A glutamate sits at the start of a helix on our target, a PqqD family protein from Microbacterium esteraromaticum. It has an aspartate for a neighbour and hydrophobic side chains close by. What would you put against such a surface?

The target's sequence: MSDTLHPHPLCGVFDDGAELYVARLPDGPILALDEVSALIWRSAAYGSRADVVARVVEATGEAPEAVRPYIDAFLDDLVSRGLLVVTPGV

Our starting binder, a nanobody: QVQLVESGGGLVQPGGRLRLSCAASGFPSSLYYMQWYRQSPGTERELVAAISSLNGSTDYGDSVKGRFTISRDNAKTTVYLEMNSLKPEDTATYYCSARAFGQRYWGRGTQVTVSS

Folding the sequences together gives this model.
């Protein structure tokens, strides 16, 4: 099984479907996510990186190799900010 | 190198029309929420129009709704703003903006002046 991602327990999320804001509580800066970035966040909820790539490819029609480096870089950034957590696969 | 380059601004009479272009390069612009903003001296930048990277849906500021149309080319590297029924109040510097991945890029702007 592949590694999966999920929101950090201390991540505050405001998502009404139109606007998505996330922050590492209590003092982390608010990150506004929209469009593809919001899709990446929502797809990363208990999914693998491959799952996220597949969802973005489906939504945008782009080739997987064209988008994967940007998705991976963004997911790495979200983990480094303490917004996402990686759960190792078995 | 990330670039957003606006063009098509100019001087036009009230009731006239202009078409602005925003050429994007150096990033995967097809994944970005593309927007037009404008700013007059002494005011804050205001949203004029936006086009979704996911489904192509559009949004407009109240003052331009029905007069302006945002669109993008098939390759999704150029975004257009078609401006009709121009008014003196539309006089501003128009900026292209791209937002995704927690980042926002701005162009340098193009001047639109609507005057008799």
């Amino acid at each position: 099984m592949s590694d999966t991602l999920h929101p950090h327990p201390l991540c505050g999320v405001f998502d009404d479907g139109a606007e998505l804001y996330v922050a590492r509580l209590p003092d982390g800066p608010i990150l506004a996510l929209d469009e593809v970035s919001a899709l990446i966040w929502r797809s990363a909820a208990y999914g693998s990186r491959a799952d996220v790539v597949a969802r973005v490819v489906e939504a945008t029609g782009e080739a997987p190799e064209a988008v994967r480096p940007y998705i991976d870089a963004f997911l790495d950034d979200l983990v480094s900010r303490g917004l996402l957590v990686v759960t190792p696969g078995v | 190198q990330v670039q957003l380059v606006e063009s098509g601004g100019g001087l036009v009479q009230p009731g006239g029309r202009l078409r602005l272009s925003c050429a994007a390069s150096g990033f995967p612009s097809s994944l970005y929420y593309m927007q037009w903003y404008r700013q007059s001296p002494g005011t804050e930048r205001e949203l004029v129009a936006a086009i979704s990277s996911l489904n192509g849906s559009t949004d407009y500021g109240d003052s331009v709704k029905g007069r302006f149309t945002i669109s993008r080319d098939n390759a999704k590297t150029t975004v257009y703003l078609e401006m009709n029924s121009l008014k003196p109040e539309d006089t501003a510097t128009y900026y292209c903006s791209a937002r995704a991945f927690g980042q926002r890029y701005w162009g340098r702007g193009t001047q639109v002046t609507v005057s008799s």

Residues are numbered sequentially along each chain, not by an antibody scheme. Every complex here is a computed model, and every outcome a prediction rather than a measurement.

That glutamate is the target's Glu35, and the binder's CDR2 loop gathers around it. CDR1 lies against target Thr60, Glu62, Val67 and Tyr70, while CDR3 reaches target Asp34, Val36, Ser37, Ile40 and Phe74. Each round makes one or more swaps in the parent, the best binder so far, and is judged against it.

Is binding gained or reduced with proline 28 to leucine, leucine 31 to phenylalanine, serine 52 to arginine and serine 53 to asparagine?

Prediction: Reduced. The binder's Phe31 reaches more of the target than leucine does, adding Val36, Val56 and Glu62. But both serines give up their side-chain hydrogen bonds to target Glu35, which Arg52 only grazes despite its opposite charge. That loss may be the cost, though we cannot single out one swap. The parent stays.

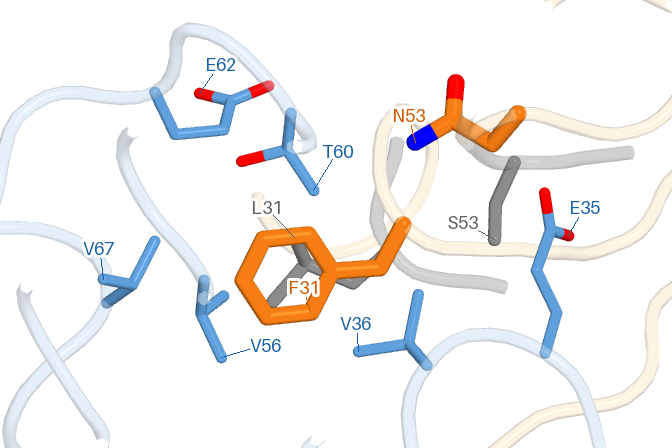
Leucine 31 to phenylalanine and serine 53 to asparagine, old side chains gray and new ones orange, with target residues including Glu35, Val36 and Val67 in blue. The close-ups each come from a single predicted structure, whose polar contacts are dashed; only those that persist from model to model count as bonds in the text.

Should we expect phenylalanine 101 to glycine to boost binding?

Prediction: No, expect a steep decline. The parent's ring rests on target Val36, Ile40 and Phe74, and with glycine the binder can no longer be placed reliably. CDR3 probably needs a hydrophobic anchor here.

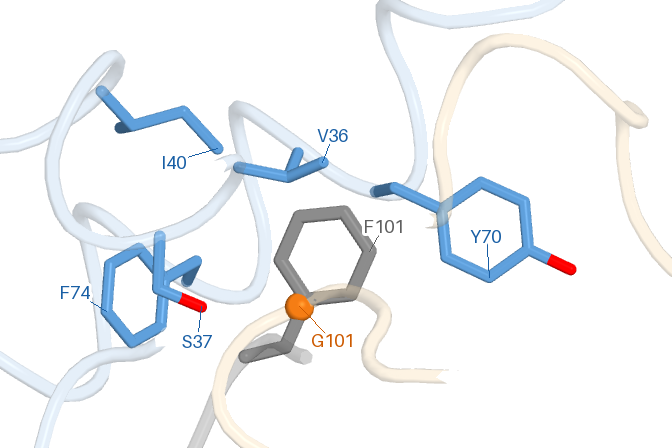
Phenylalanine 101 to glycine, with target Val36, Ile40 and Phe74.

What do serine 29 to methionine, serine 52 to threonine, asparagine 55 to arginine and phenylalanine 101 to leucine do to the strength of the complex?

Prediction: They strengthen it. Where Asn55 has no lasting contact, Arg55 forms a salt bridge and a backbone hydrogen bond with target Glu35. Thr52 keeps serine's hydrogen bond to that glutamate and also packs against it. Leu101 settles on target Ser37, Tyr70 and Phe74, while Met29 only brushes target Glu62.

The binder loses Arg99's salt bridge to target Asp34 and Ser53's side-chain bond to Glu35. A fuller grip on the glutamate plausibly outweighs this, but the credit belongs to the group. All four swaps go forward.

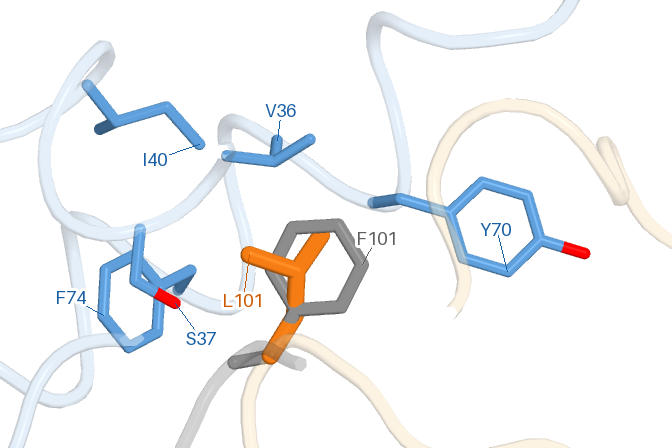
Phenylalanine 101 to leucine, with target Ser37, Tyr70 and Phe74.

Is this binder improved by tyrosine 33 to tryptophan?

Prediction: It appears not; binding worsens. Tyrosine lies against target Asp34 and Glu35 and hydrogen bonds to the glutamate's backbone. Tryptophan keeps only the aspartate contact, and the binder's Arg55 loses its salt bridge. The larger ring, lacking a hydroxyl, seems to unsettle this network.

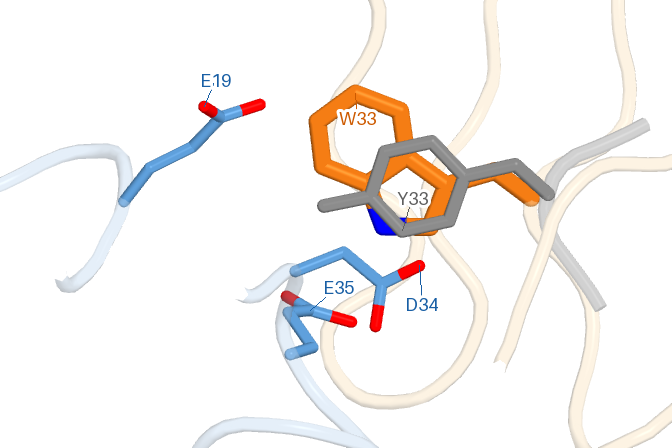
Tyrosine 33 to tryptophan, with target Asp34 and Glu35.

After glycine 26 to leucine, phenylalanine 27 to tyrosine, serine 30 to glycine and tyrosine 32 to phenylalanine, does binding go down?

Prediction: Yes, it goes down. Tyr27 gains a backbone hydrogen bond to target Tyr70, but Leu26 has no steady partner and Phe32 remains marginal. Gly30 holds target Glu62 by a backbone bond alone, without serine's hydroxyl or packing, and binder Tyr33 loses its bond to the target backbone. These losses may matter, but the swaps cannot be separated.

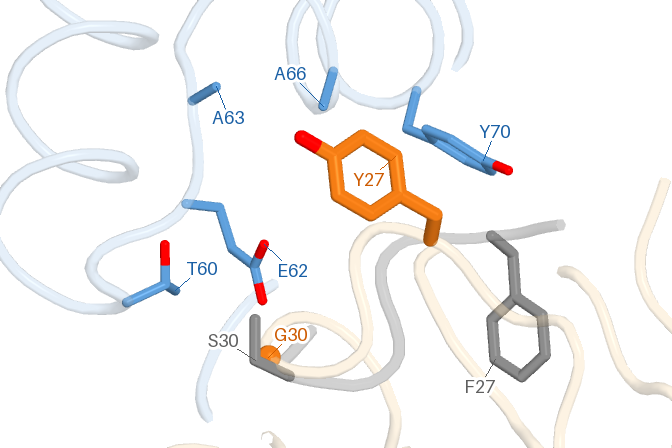
Serine 30 to glycine and phenylalanine 27 to tyrosine, with target Glu62 and Tyr70.

Suppose the parent acquires glycine 102 to leucine: which way does binding move?

Prediction: Upward, most likely. Glycine makes no stable contact, whereas leucine reaches the target's Leu31 and Phe74. Covering these greasy side chains probably supplies the gain, and binder Leu101 also adds a backbone hydrogen bond to target Asp34. Leu102 joins the parent.

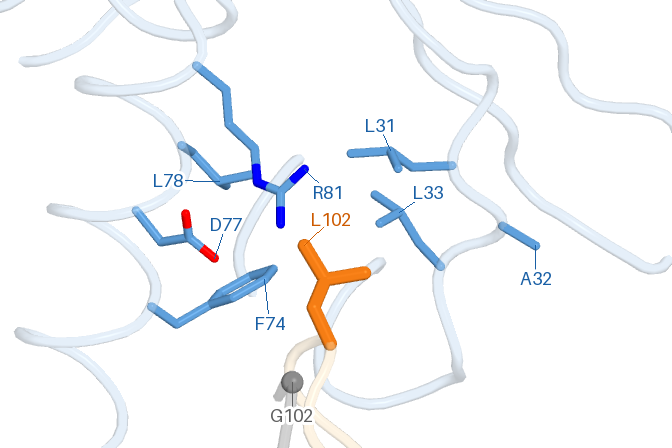
Glycine 102 to leucine, with target Leu31 and Phe74.

Is binding gained or reduced with serine 30 to threonine, serine 53 to asparagine, arginine 55 to tyrosine and leucine 102 to valine?

Prediction: Greatly reduced. Thr30 behaves like serine, while Asn53 moves from target Glu35 to Val36. Tyr55 still lies against the glutamate but cannot form a salt bridge. The shorter Val102 keeps target Phe74 but exchanges target Leu31 for the charged Asp77. Lost charge pairing and poorer hydrophobic cover could both contribute.

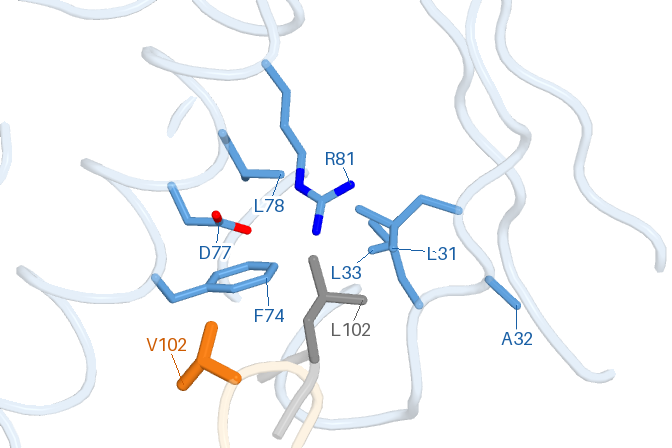
Leucine 102 to valine, with target Leu31, Phe74 and Asp77.

Should we expect arginine 55 to glycine to boost binding?

Prediction: No, expect a decline. The backbone hydrogen bond to target Glu35 survives, but the salt bridge and packing disappear, and the binder shifts on the target. This round isolates the arginine and suggests that its side chain matters.

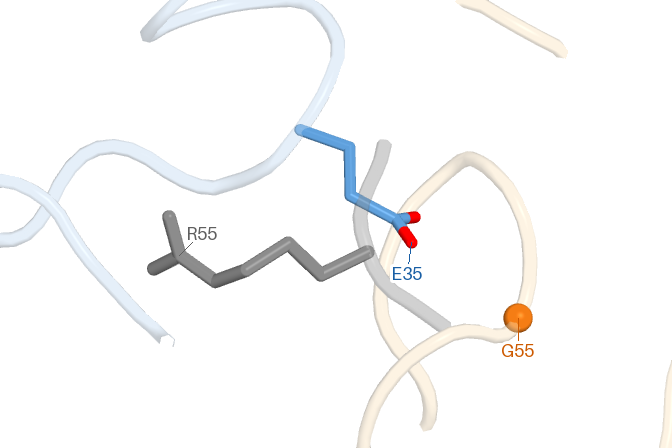
Arginine 55 to glycine beside target Glu35, with the old binder laid onto the new pose.

What does arginine 55 to asparagine do to the strength of the complex?

Prediction: It weakens it. Asparagine, the starting residue, hardly reaches target Glu35, and although binder Ser53 regains its side-chain bond there, binder Tyr33 loses its bond to the backbone. Polarity alone apparently cannot replace arginine's length and charge.

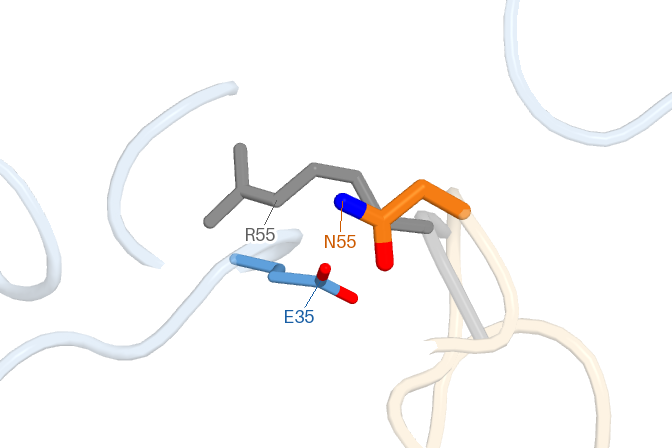
Arginine 55 to asparagine, with target Glu35.

Is this binder improved by proline 28 to asparagine?

Prediction: It appears not; binding worsens sharply. Asparagine finds hydrogen bonds to target Glu62 and the backbone of Ala66, but abandons proline's packing on target Tyr70. The binder's Gly26 and Phe27 lose hold of that tyrosine too. Proline's rigid ring may shape CDR1 to fit against it.

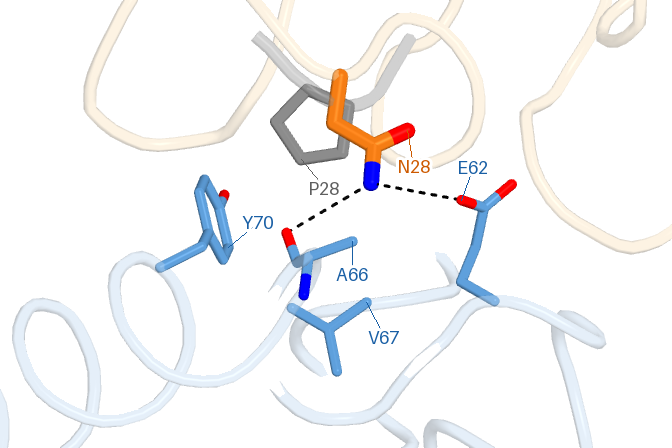
Proline 28 to asparagine, with target Glu62, Ala66 and Tyr70.

After leucine 102 to phenylalanine, does binding go down?

Prediction: No, it goes up instead. The ring keeps leucine's contacts with target Leu31 and Phe74 and extends to target Leu33, Leu78 and Arg81. It seems to fill this largely hydrophobic patch more completely. Phe102 is carried forward.

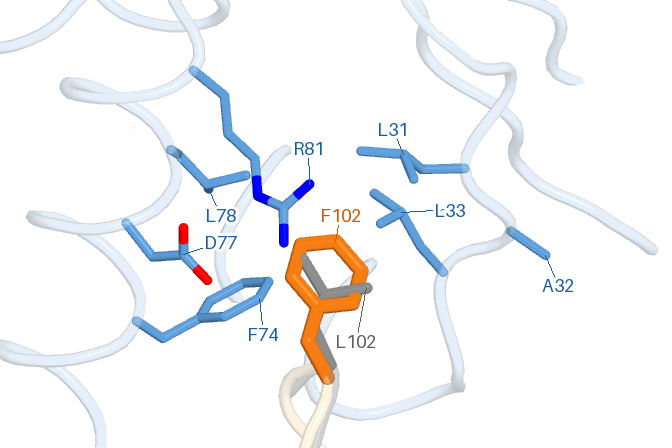
Leucine 102 to phenylalanine, with target Leu31, Leu33, Phe74, Leu78 and Arg81.

If the parent acquires serine 53 to alanine, which way does binding move?

Prediction: Downward, most likely. Both residues make the same backbone hydrogen bond to target Glu35, so the contacts do not explain the drop. Serine's hydroxyl bonds to that glutamate in some related models, and may help intermittently.

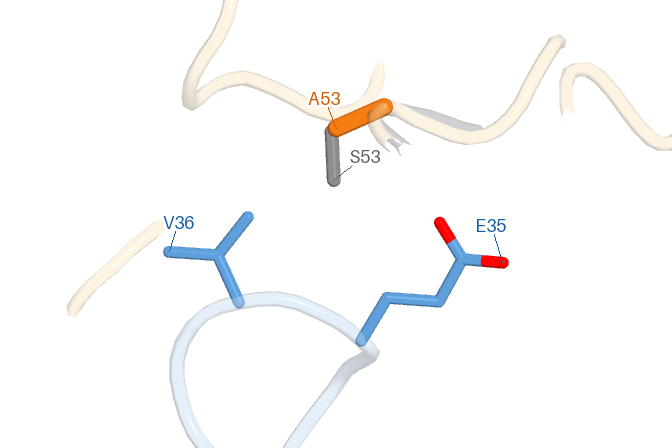
Serine 53 to alanine, with target Glu35 and Val36.

Is binding gained or reduced with serine 57 to threonine?

Prediction: Neither; it is about the same. This CDR2 position has no steady contact with either residue in place, so the added methyl group presumably has little to act on. The parent keeps serine.

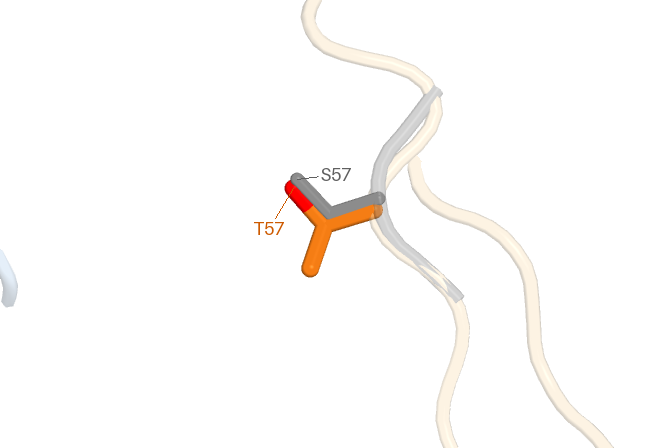
Serine 57 to threonine, with no target residue near enough to draw.

Should we expect arginine 104 to glutamine to boost binding?

Prediction: No, expect a decline. Neither residue engages the target steadily, so direct contacts offer no explanation. Elsewhere, binder Leu101 stops packing against target Ser37, while binder Ser53 gains a bond to target Glu35. An effect on CDR3's shape, or weaker attraction to this acidic target, is possible.

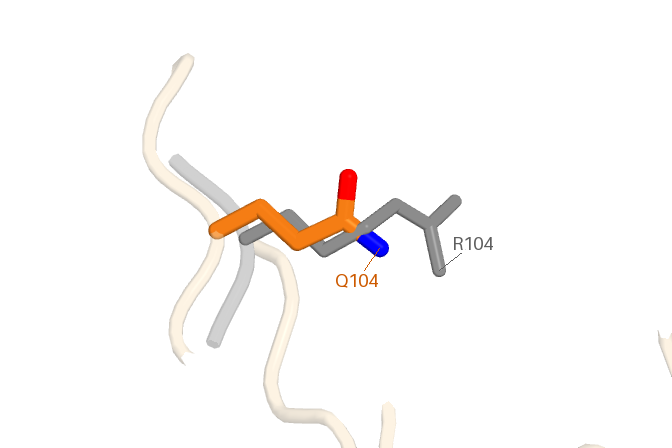
Arginine 104 to glutamine, with no target residue near enough to draw.

What does serine 53 to arginine do to the strength of the complex?

Prediction: It weakens it greatly. Arginine keeps the backbone bond to target Glu35 and adds, among other contacts, a salt bridge to target Asp34 and a hydrogen bond to target Ser37. But over in CDR1, Gly26 and Phe27 let go of target Tyr70, and Pro28 leaves target Val67. Making room for a long side chain may spoil the fit elsewhere.

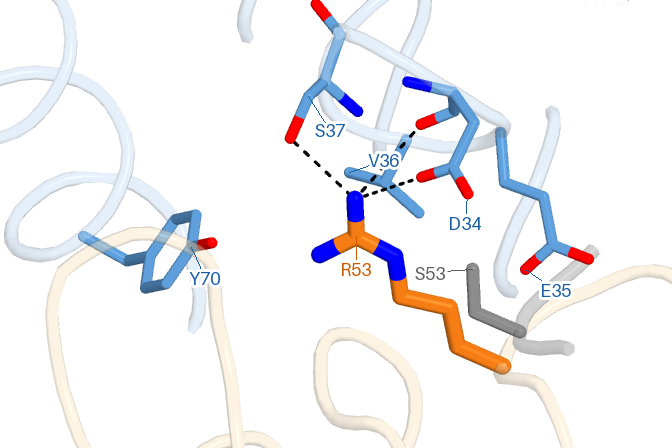
Serine 53 to arginine, with target Asp34, Glu35, Val36 and Ser37.

Is this binder improved by leucine 54 to asparagine?

Prediction: It appears not; binding is far worse. Asparagine stays on target Glu35 but loses leucine's packing against target Val36 and Ala59, and binder Leu101 releases target Ser37. The two side chains are similar in size, so hydrophobic character is probably what counts.

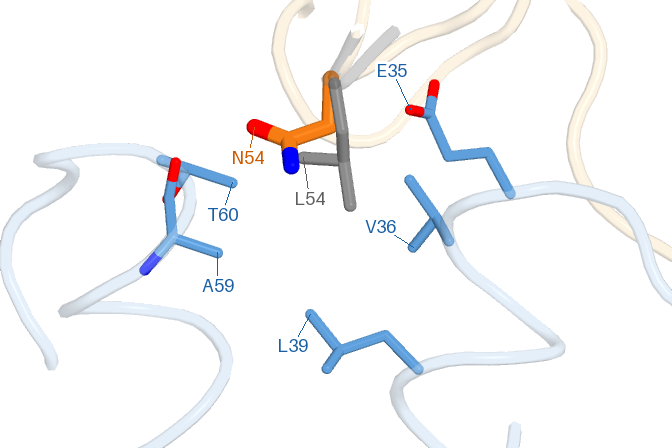
Leucine 54 to asparagine, with target Glu35, Val36 and Ala59.

The best design therefore comes from round eleven. It carries serine 29 to methionine, serine 52 to threonine, asparagine 55 to arginine, phenylalanine 101 to leucine and glycine 102 to phenylalanine. Its interface is modelled confidently, and it is predicted to bind far better than the start.

Its sequence: QVQLVESGGGLVQPGGRLRLSCAASGFPMSLYYMQWYRQSPGTERELVAAITSLRGSTDYGDSVKGRFTISRDNAKTTVYLEMNSLKPEDTATYYCSARALFQRYWGRGTQVTVSS

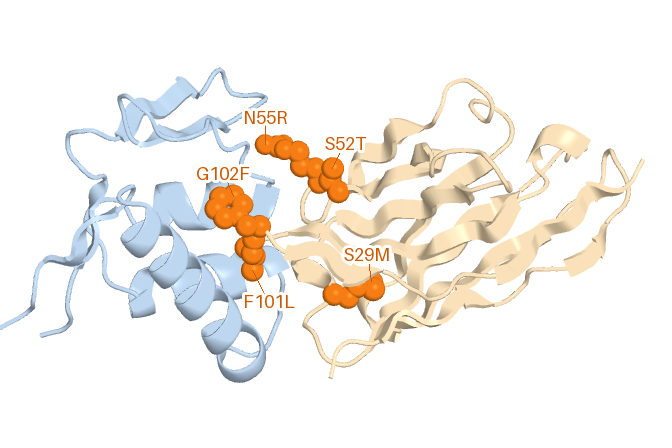
The whole final complex, target pale blue and binder pale orange, with side chains that differ from the start as orange spheres.

So what does this target want? Around its Glu35, the predictions favor a binder with a long, positive arginine at 55, a small serine at 53, a hydrophobic leucine at 54 and a hydrogen-bonding tyrosine at 33. Threonine at 52 fits this network, though it is never tested alone. Around target Phe74, they favor a hydrophobic side chain at binder position 101 and a large aromatic one at 102. Against target Tyr70, they favor proline at 28.

They argue against glycine at 101, uncharged replacements at 55, tryptophan at 33, alanine or arginine at 53 and, for less clear reasons, glutamine at 104. They also warn against trading the nonpolar packing at 28 or 54 for a polar side chain, even when new hydrogen bonds are on offer.